The target is the SnoaL-like domain-containing protein of Roseivivax marinus.

Target sequence: MTEQEKLVRDFIDIVLIRENRAAAEDYFATDAQIVGLEGVAHSSRFEFLRFLSMIQSQFAFVRFEIMQAICDGTWVSLMGQLVVIERGSTRTSDERFQSSVRIEDGRIVEAHFFTDFINFFESMGRLPPRTLDRCLTGERLRFS

Starting nanobody, numbered sequentially rather than by an antibody scheme: EVQLVESGGGLVQAGGSLRLSCVASGISSLSEKMAWYRQPPGNERDWVATIVGDRAVYADSVKGRFTVSRDNAKNTLYLQMNSLEPEDTATYYCWDNDRKIWGQGTLVTVSS

This is the structural model for those sequences.
């Protein structure tokens, strides 16, 4: 296991799973760019940590099982399965989660996060059932 | 002072059972998110199971054999371990996720 892969695995375990957001700042370069937050093309480390705080107040991140890790140059790409439980309920999601992270001088300088938000929110009861299927068959969904 | 103390470890033959307890003191209730980890001799700590409220999730290596439960009136987290194998030999640790504290650990040794 490379040093860079270990850093990303430690970040996931300490910050995401154990929810130690106070430790998170030390993983990022000052001007790091994070992609994958809704409504923003790029986020600072501060904006990412605020987003993470909002999500972790509602959802417990239980486990990230790594299925594949690829290291090439300064990049680490992890594909895994993320198990999340909604706090105060029995609702659970089990989603494919992809991250691609660029590391320089022992710090994350760029990160890209991807997951199936539609399936996640369907599992959590925040979207109607079969939202994706209805869209794939051509339905235009409306709120009201 | 908030402390977690594990107990119930010991020597057991393969196929046997043990029940571990993690008693919390200095607090009025267990955190919503609690977990069990284990550290095999000469290895890193490995995740065993997590409980959030009354919902538990298990590592594949222990699913079907181990059960996590809690008794909030006693501030105690339990790990029931059945069908023990030599590979289960480890020091078992309780983790309180919201308070970020570890217990001291209890040693489980499974002999063949």
């Amino acid at each position: 296991m490379t040093e860079q892969e270990k850093l990303v695995r430690d970040f996931i375990d300490i910050v995401l799973i154990r929810e130690n957001r106070a430790a998170a700042e030390d993983y990022f370069a000052t001007d790091a760019q994070i992609v994958g937050l809704e409504g923003v093309a790029h986020s600072s480390r501060f904006e990412f940590l605020r987003f993470l705080s909002m999500i972790q107040s509602q959802f417990a991140f239980v486990r990230f099982e790594i299925m594949q890790a690829i290291c090439d140059g300064t990049w680490v790409s992890l594909m895994g399965q993320l198990v999340v439980i909604e706090r105060g309920s029995t609702r659970t999601s089990d989603e494919r989660f992809q991250s691609s992270v660029r590391i320089e001088d022992g710090r994350i300088v760029e990160a890209h996060f991807f997951t199936d938000f539609i399936n996640f929110f369907e599992s959590m009861g925040r979207l109607p059932p079969r939202t994706l299927d209805r869209c794939l068959t051509g339905e235009r969904l409306r709120f009201s | 002072e908030v402390q977690l103390v594990e107990s119930g470890g010991g020597l057991v033959q393969a196929g046997g059972s043990l029940r571990l307890s993690c008693v919390a003191s200095g607090i009025s209730s267990l955190s919503e998110k609690m977990a069990w980890y284990r550290q095999p001799p000469g290895n890193e700590r490995d995740w065993v199971a997590t409980i959030v409220g009354d919902r538990a999730v298990y590592a594949d290596s222990v699913k079907g054999r181990f059960t996590v439960s809690r008794d909030n009136a006693k501030n105690t987290l339990y790990l029931q371990m059945n069908s023990l194998e030599p590979e289960d030999t480890a020091t078992y640790y309780c983790w309180d996720n919201d308070r970020k504290i570890w217990g001291q650990g209890t040693l489980v040794t499974v002999s063949s």

All structures and binding effects described here are computed and await confirmation by experiment.

The first mutant, N97V, alters Asn97 in the binder's CDR3, which rests against target Arg18. Swapping in valine is predicted to leave a far weaker binder, and the starting design remains the current lead. No reliable pose emerges; perhaps the loop accommodates a β-branched, nonpolar residue poorly.

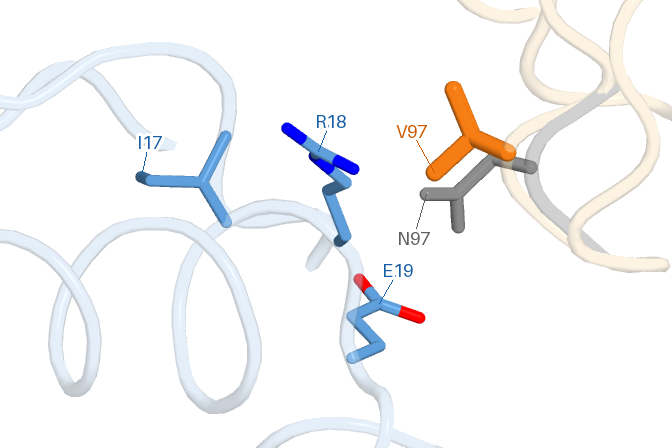
N97V overlaid on the earlier pose, with the old side chain gray, the new one orange and target Ile17, Arg18 and Glu19 blue. Dashes in these pictures mark polar contacts in a single prediction; a bond that most other predictions lack is treated as absent in the text.

N97K replaces the same asparagine with lysine. The binder bearing it is expected to engage the target much less tightly than the current lead. Its placement is again uncertain, and a long cation may be unwelcome beside target Arg18.

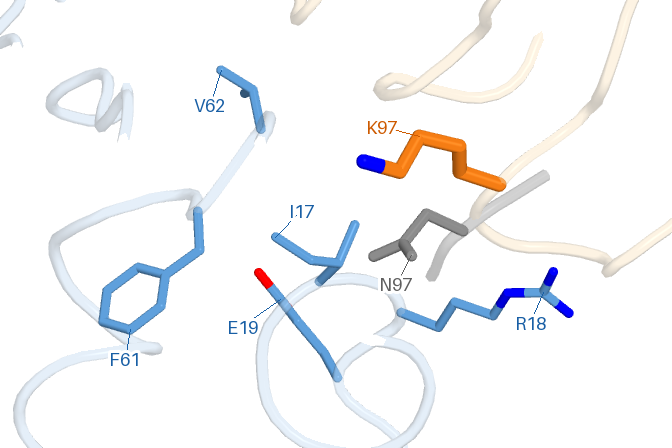
N97K with target Ile17, Arg18, Glu19, Phe61 and Val62.

K100H changes CDR3 Lys100, which hydrogen-bonds to the backbone of target Arg18 and lies against Glu19 and Asn20. With this substitution, predicted affinity climbs, and the mutant becomes the current lead. His100 keeps those contacts and adds a hydrogen bond to the Glu19 backbone, a plausible source of the gain.

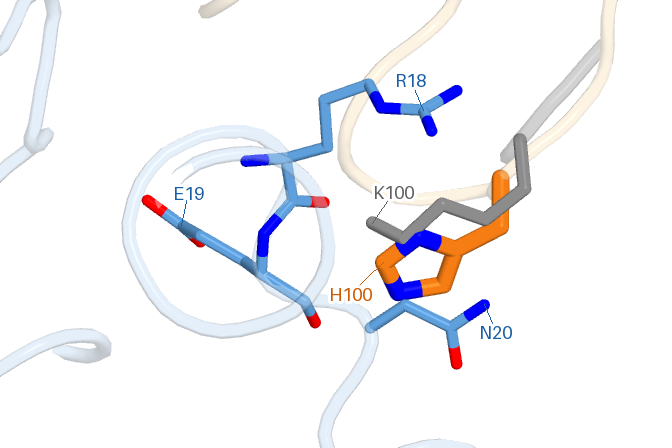
K100H with target Arg18, Glu19 and Asn20.

K33L replaces CDR1 Lys33, which forms a salt bridge with target Glu19 and hydrogen bonds to the backbones of Ile17 and Phe61. Applied to the current lead, it yields a far looser binder in the prediction. No dependable pose is found, probably because leucine's side chain can make none of these polar interactions.

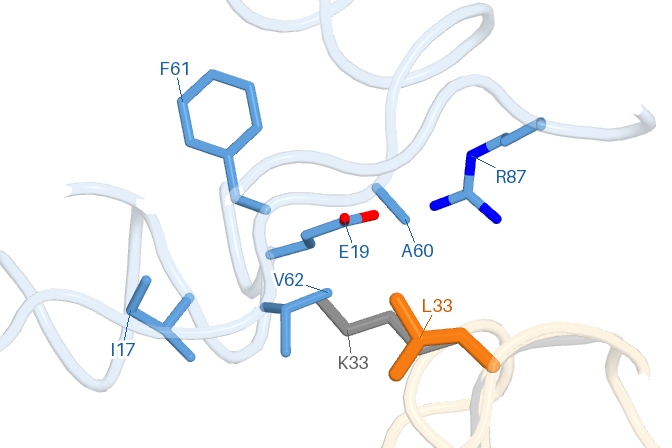
K33L overlaid on the earlier pose, near target Ile17, Glu19 and Phe61.

H100T exchanges the binder histidine that touches target Arg18, Glu19 and Asn20. Modelled binding moves downward, so His100 stays. Although binder Val57 now reaches target Val83, Thr100 makes no lasting contact and seems too short to reach the target.

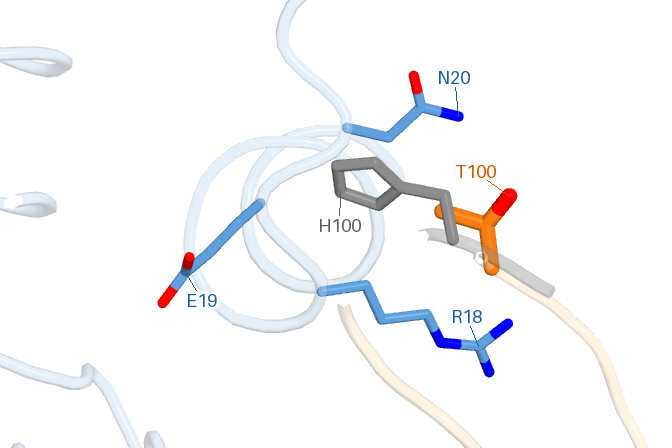
H100T with target Arg18, Glu19 and Asn20.

E32W alters CDR1 Glu32, which lies along target Arg87, forms a salt bridge with it and hydrogen-bonds to the Gly88 backbone. In this mutant, computed binding is much weaker than in the current lead. The complex cannot be modelled with confidence, plausibly because the charge pair is gone.

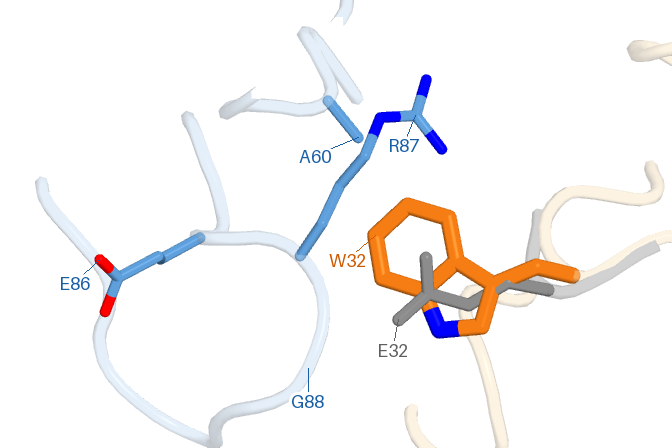
E32W with target Ala60, Glu86, Arg87 and Gly88.

R55N and N97G are made together. In the current lead, CDR2 Arg55 rests on target Ile85 and hydrogen-bonds to Thr92 and the Thr90 backbone, while binder Asn97 hydrogen-bonds to target Glu19. Swapping in the pair is predicted to give a stronger binder, and both are carried forward. Asn55 only grazes Ile85 and Thr90, Gly97 hardly meets target Arg18 and Glu19, and binder His100 loses target Asn20. These sparser contacts do not explain the gain, and neither substitution can be credited alone.

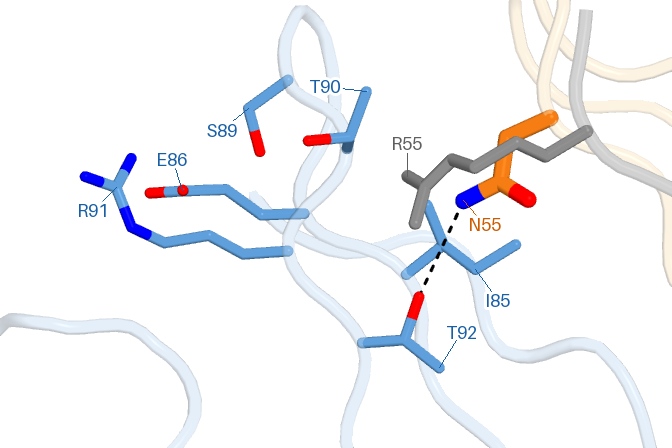
R55N with target Ile85, Ser89, Thr90 and Thr92.

V52I adds one carbon to CDR2 Val52, which sits against target Ala60 and Ile85. The resulting binder is expected to engage the target far less tightly than the current lead. Ile52 touches the same two residues, so the contacts offer no explanation, though crowding is possible.

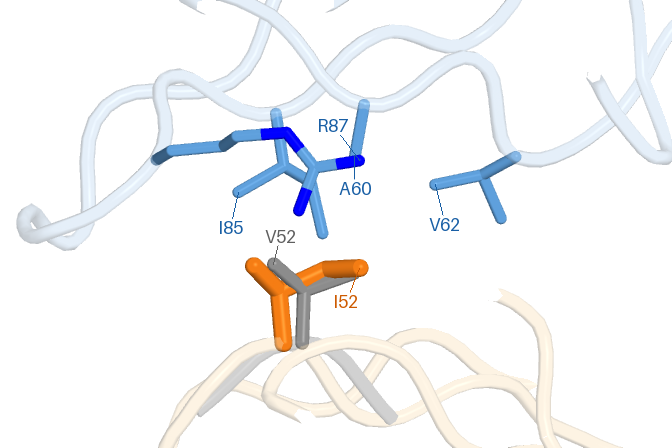
V52I with target Ala60, Val62, Ile85 and Arg87.

K33D reverses the charge of binder Lys33, the partner of target Glu19 and the Ile17 and Phe61 backbones. Predicted affinity falls steeply. The binder adopts a different pose, with Asp33 paired to target Arg50. As with leucine, losing the lysine's amino group probably undoes the original arrangement, and Glu19 may also repel aspartate.

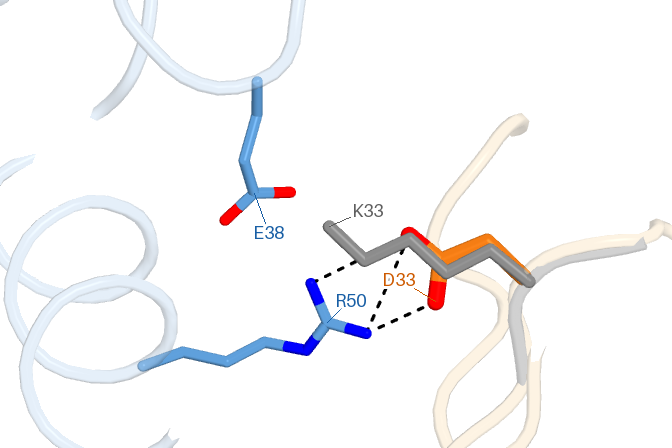
K33D with target Glu38 and Arg50, the earlier binder overlaid on the new pose.

T50L and H100Y jointly change CDR2 Thr50, which touches target Val62, and CDR3 His100, which bonds to the target backbone at Arg18 and Glu19. Together they yield a much looser binder in the model. No trustworthy pose results; either larger side chain might fit badly, but their effects cannot be separated.

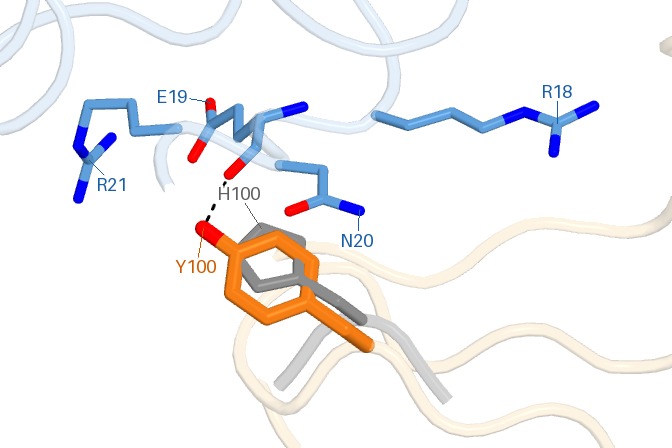
H100Y with target Arg18, Glu19, Asn20 and Arg21.

V57N puts an amide in place of CDR2 Val57, which leans on target Val62. Computed binding moves downward relative to the current lead. Asn57 still meets Val62, and the backbone of binder Tyr58 gains a hydrogen bond to target Arg63, but a polar group probably suits this nonpolar surface less well.

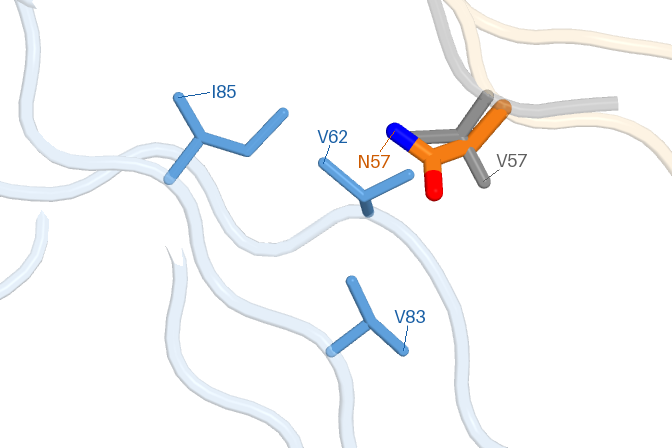
V57N with target Val62, Val83 and Ile85.

E32Y replaces the binder glutamate that holds target Arg87 and Gly88. The mutant's predicted grip on the target is far weaker than the current lead's. As with tryptophan, no clear pose appears, suggesting that an aromatic ring cannot stand in for the carboxylate.

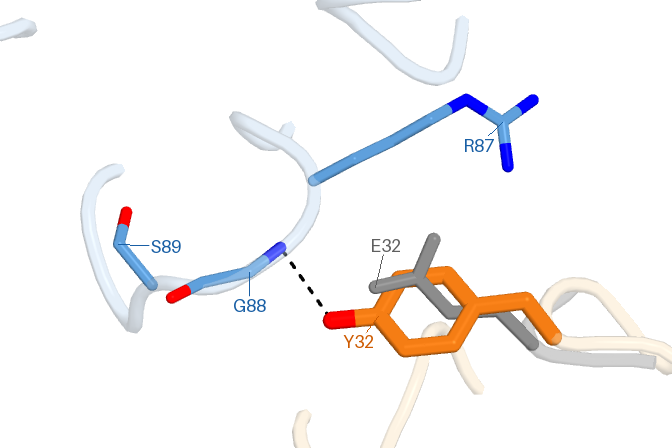
E32Y with target Arg87, Gly88 and Ser89.

E32I and D98F replace both binder acids that pair with target Arg87; Asp98, in CDR3, also lies near target Glu19. Swapping in these residues is expected to leave a much weaker binder. Its position is unresolved, plausibly because both salt bridges are removed, though each substitution's share is unknown.

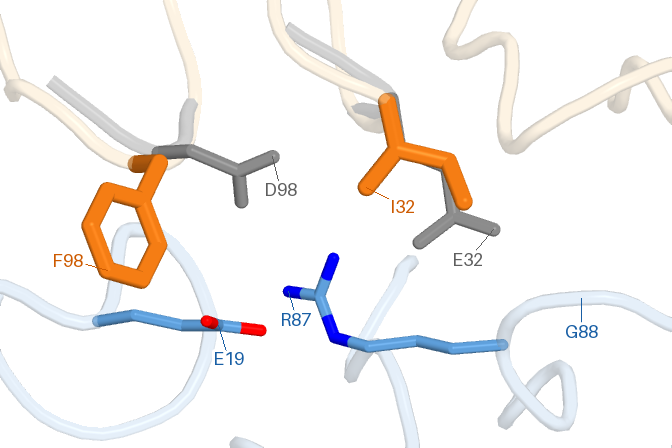
E32I and D98F overlaid on the earlier pose, with target Glu19, Arg87 and Gly88.

G97L adds a side chain where binder Gly97 only brushes target Arg18 and Glu19. This mutant is modelled as engaging the target far less tightly than the current lead. The pose shifts, with Leu97 skimming target Ile17, Arg18 and Val62. Binder Glu32 loses its packing against target Arg87 and its bond to Gly88, and binder Lys33 loses its bond to Ile17. Together with valine and lysine, leucine suggests that this position has little room for branching or length.

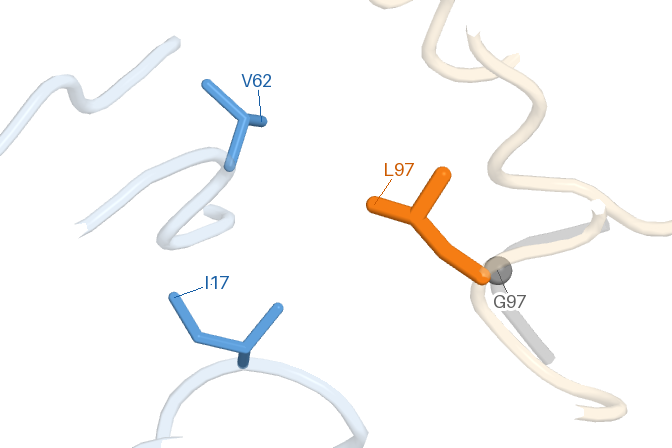
G97L with target Ile17 and Val62, the earlier binder overlaid on the new pose.

D98Q neutralizes binder Asp98, which lies near the like charge of target Glu19 and pairs with Arg87. Here predicted affinity drops sharply. Gln98 finds no stable partner, although binder Val57 and His100 pick up target Ile85 and Asn20, respectively. The salt bridge apparently outweighs any repulsion from Glu19.

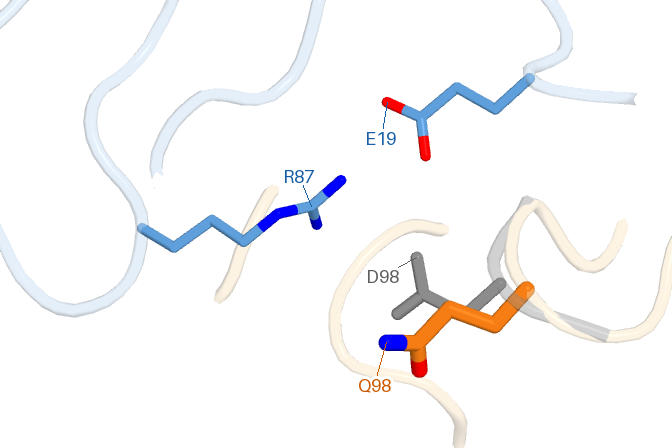
D98Q with target Glu19 and Arg87.

V57F enlarges the binder valine that touches target Val62. It yields a binder predicted to be tighter, which becomes the current lead. Phe57 spans target Val62, Val83, Ile85 and Thr92, probably burying more of this largely nonpolar strand surface.

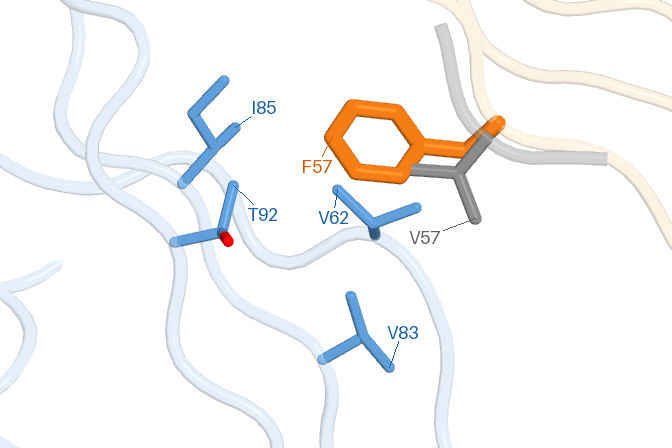
V57F with target Val62, Val83, Ile85 and Thr92.

F57D trades the ring covering that surface for a carboxylate. Modelled binding moves far downward, and Phe57 is retained. Asp57 keeps target Val62 and forms a salt bridge with Arg63, which seemingly cannot repay the lost packing against Val83, Ile85 and Thr92.

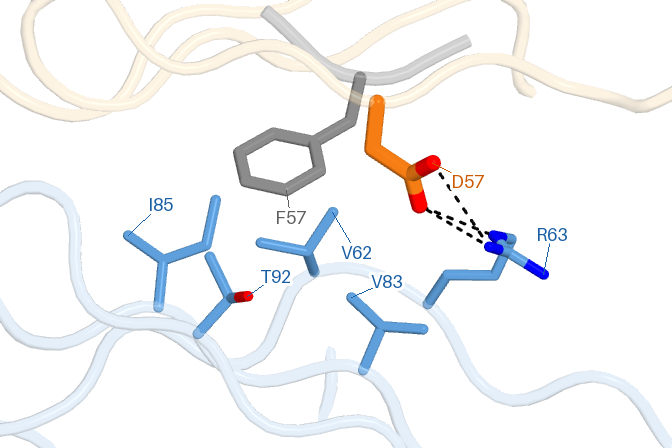
F57D with target Val62, Arg63, Val83, Ile85 and Thr92.

W95Y changes CDR3 Trp95, which lies against target Arg18. In this mutant, computed binding is stronger than in the current lead, and the substitution is kept. Tyr95 preserves the packing and adds a hydrogen bond to the Arg18 backbone, which may explain the gain. Binder Lys33 also settles against target Glu19, and binder His100 against target Asn20.

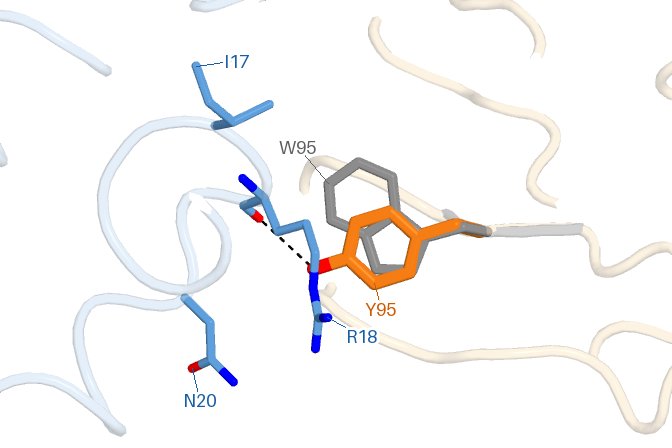
W95Y with target Ile17, Arg18 and Asn20.

The best design overall carries R55N, V57F, W95Y, N97G and K100H. Its interface is modelled with confidence, and it is predicted to bind far better than the starting nanobody.

Final sequence: EVQLVESGGGLVQAGGSLRLSCVASGISSLSEKMAWYRQPPGNERDWVATIVGDNAFYADSVKGRFTVSRDNAKNTLYLQMNSLEPEDTATYYCYDGDRHIWGQGTLVTVSS

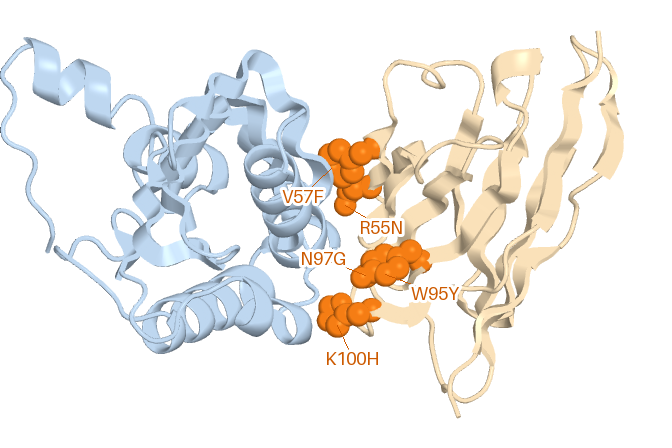
The final complex, with the target pale blue, the binder pale orange and the side chains that differ from the start as orange spheres.

Against this target, the predictions favor a binder that keeps three charged anchors: Lys33 for target Glu19 and the Ile17 and Phe61 backbones, and Glu32 and Asp98 for target Arg87. Along the target's Arg18 to Asn20 segment, they favor rings that both pack and hydrogen-bond to the backbone, as binder Tyr95 and His100 do. The target patch of Val62, Val83 and Ile85 is best served by a broad hydrophobe such as Phe57, with the smaller Val52 alongside. Binder Asn55 and Gly97 are favored as a pair.

The predictions argue against removing the anchor charges, placing small polar or acidic residues at binder position 57, shortening His100 to threonine, enlarging Val52 even to isoleucine, combining Leu50 with Tyr100, or putting valine, leucine or lysine at position 97.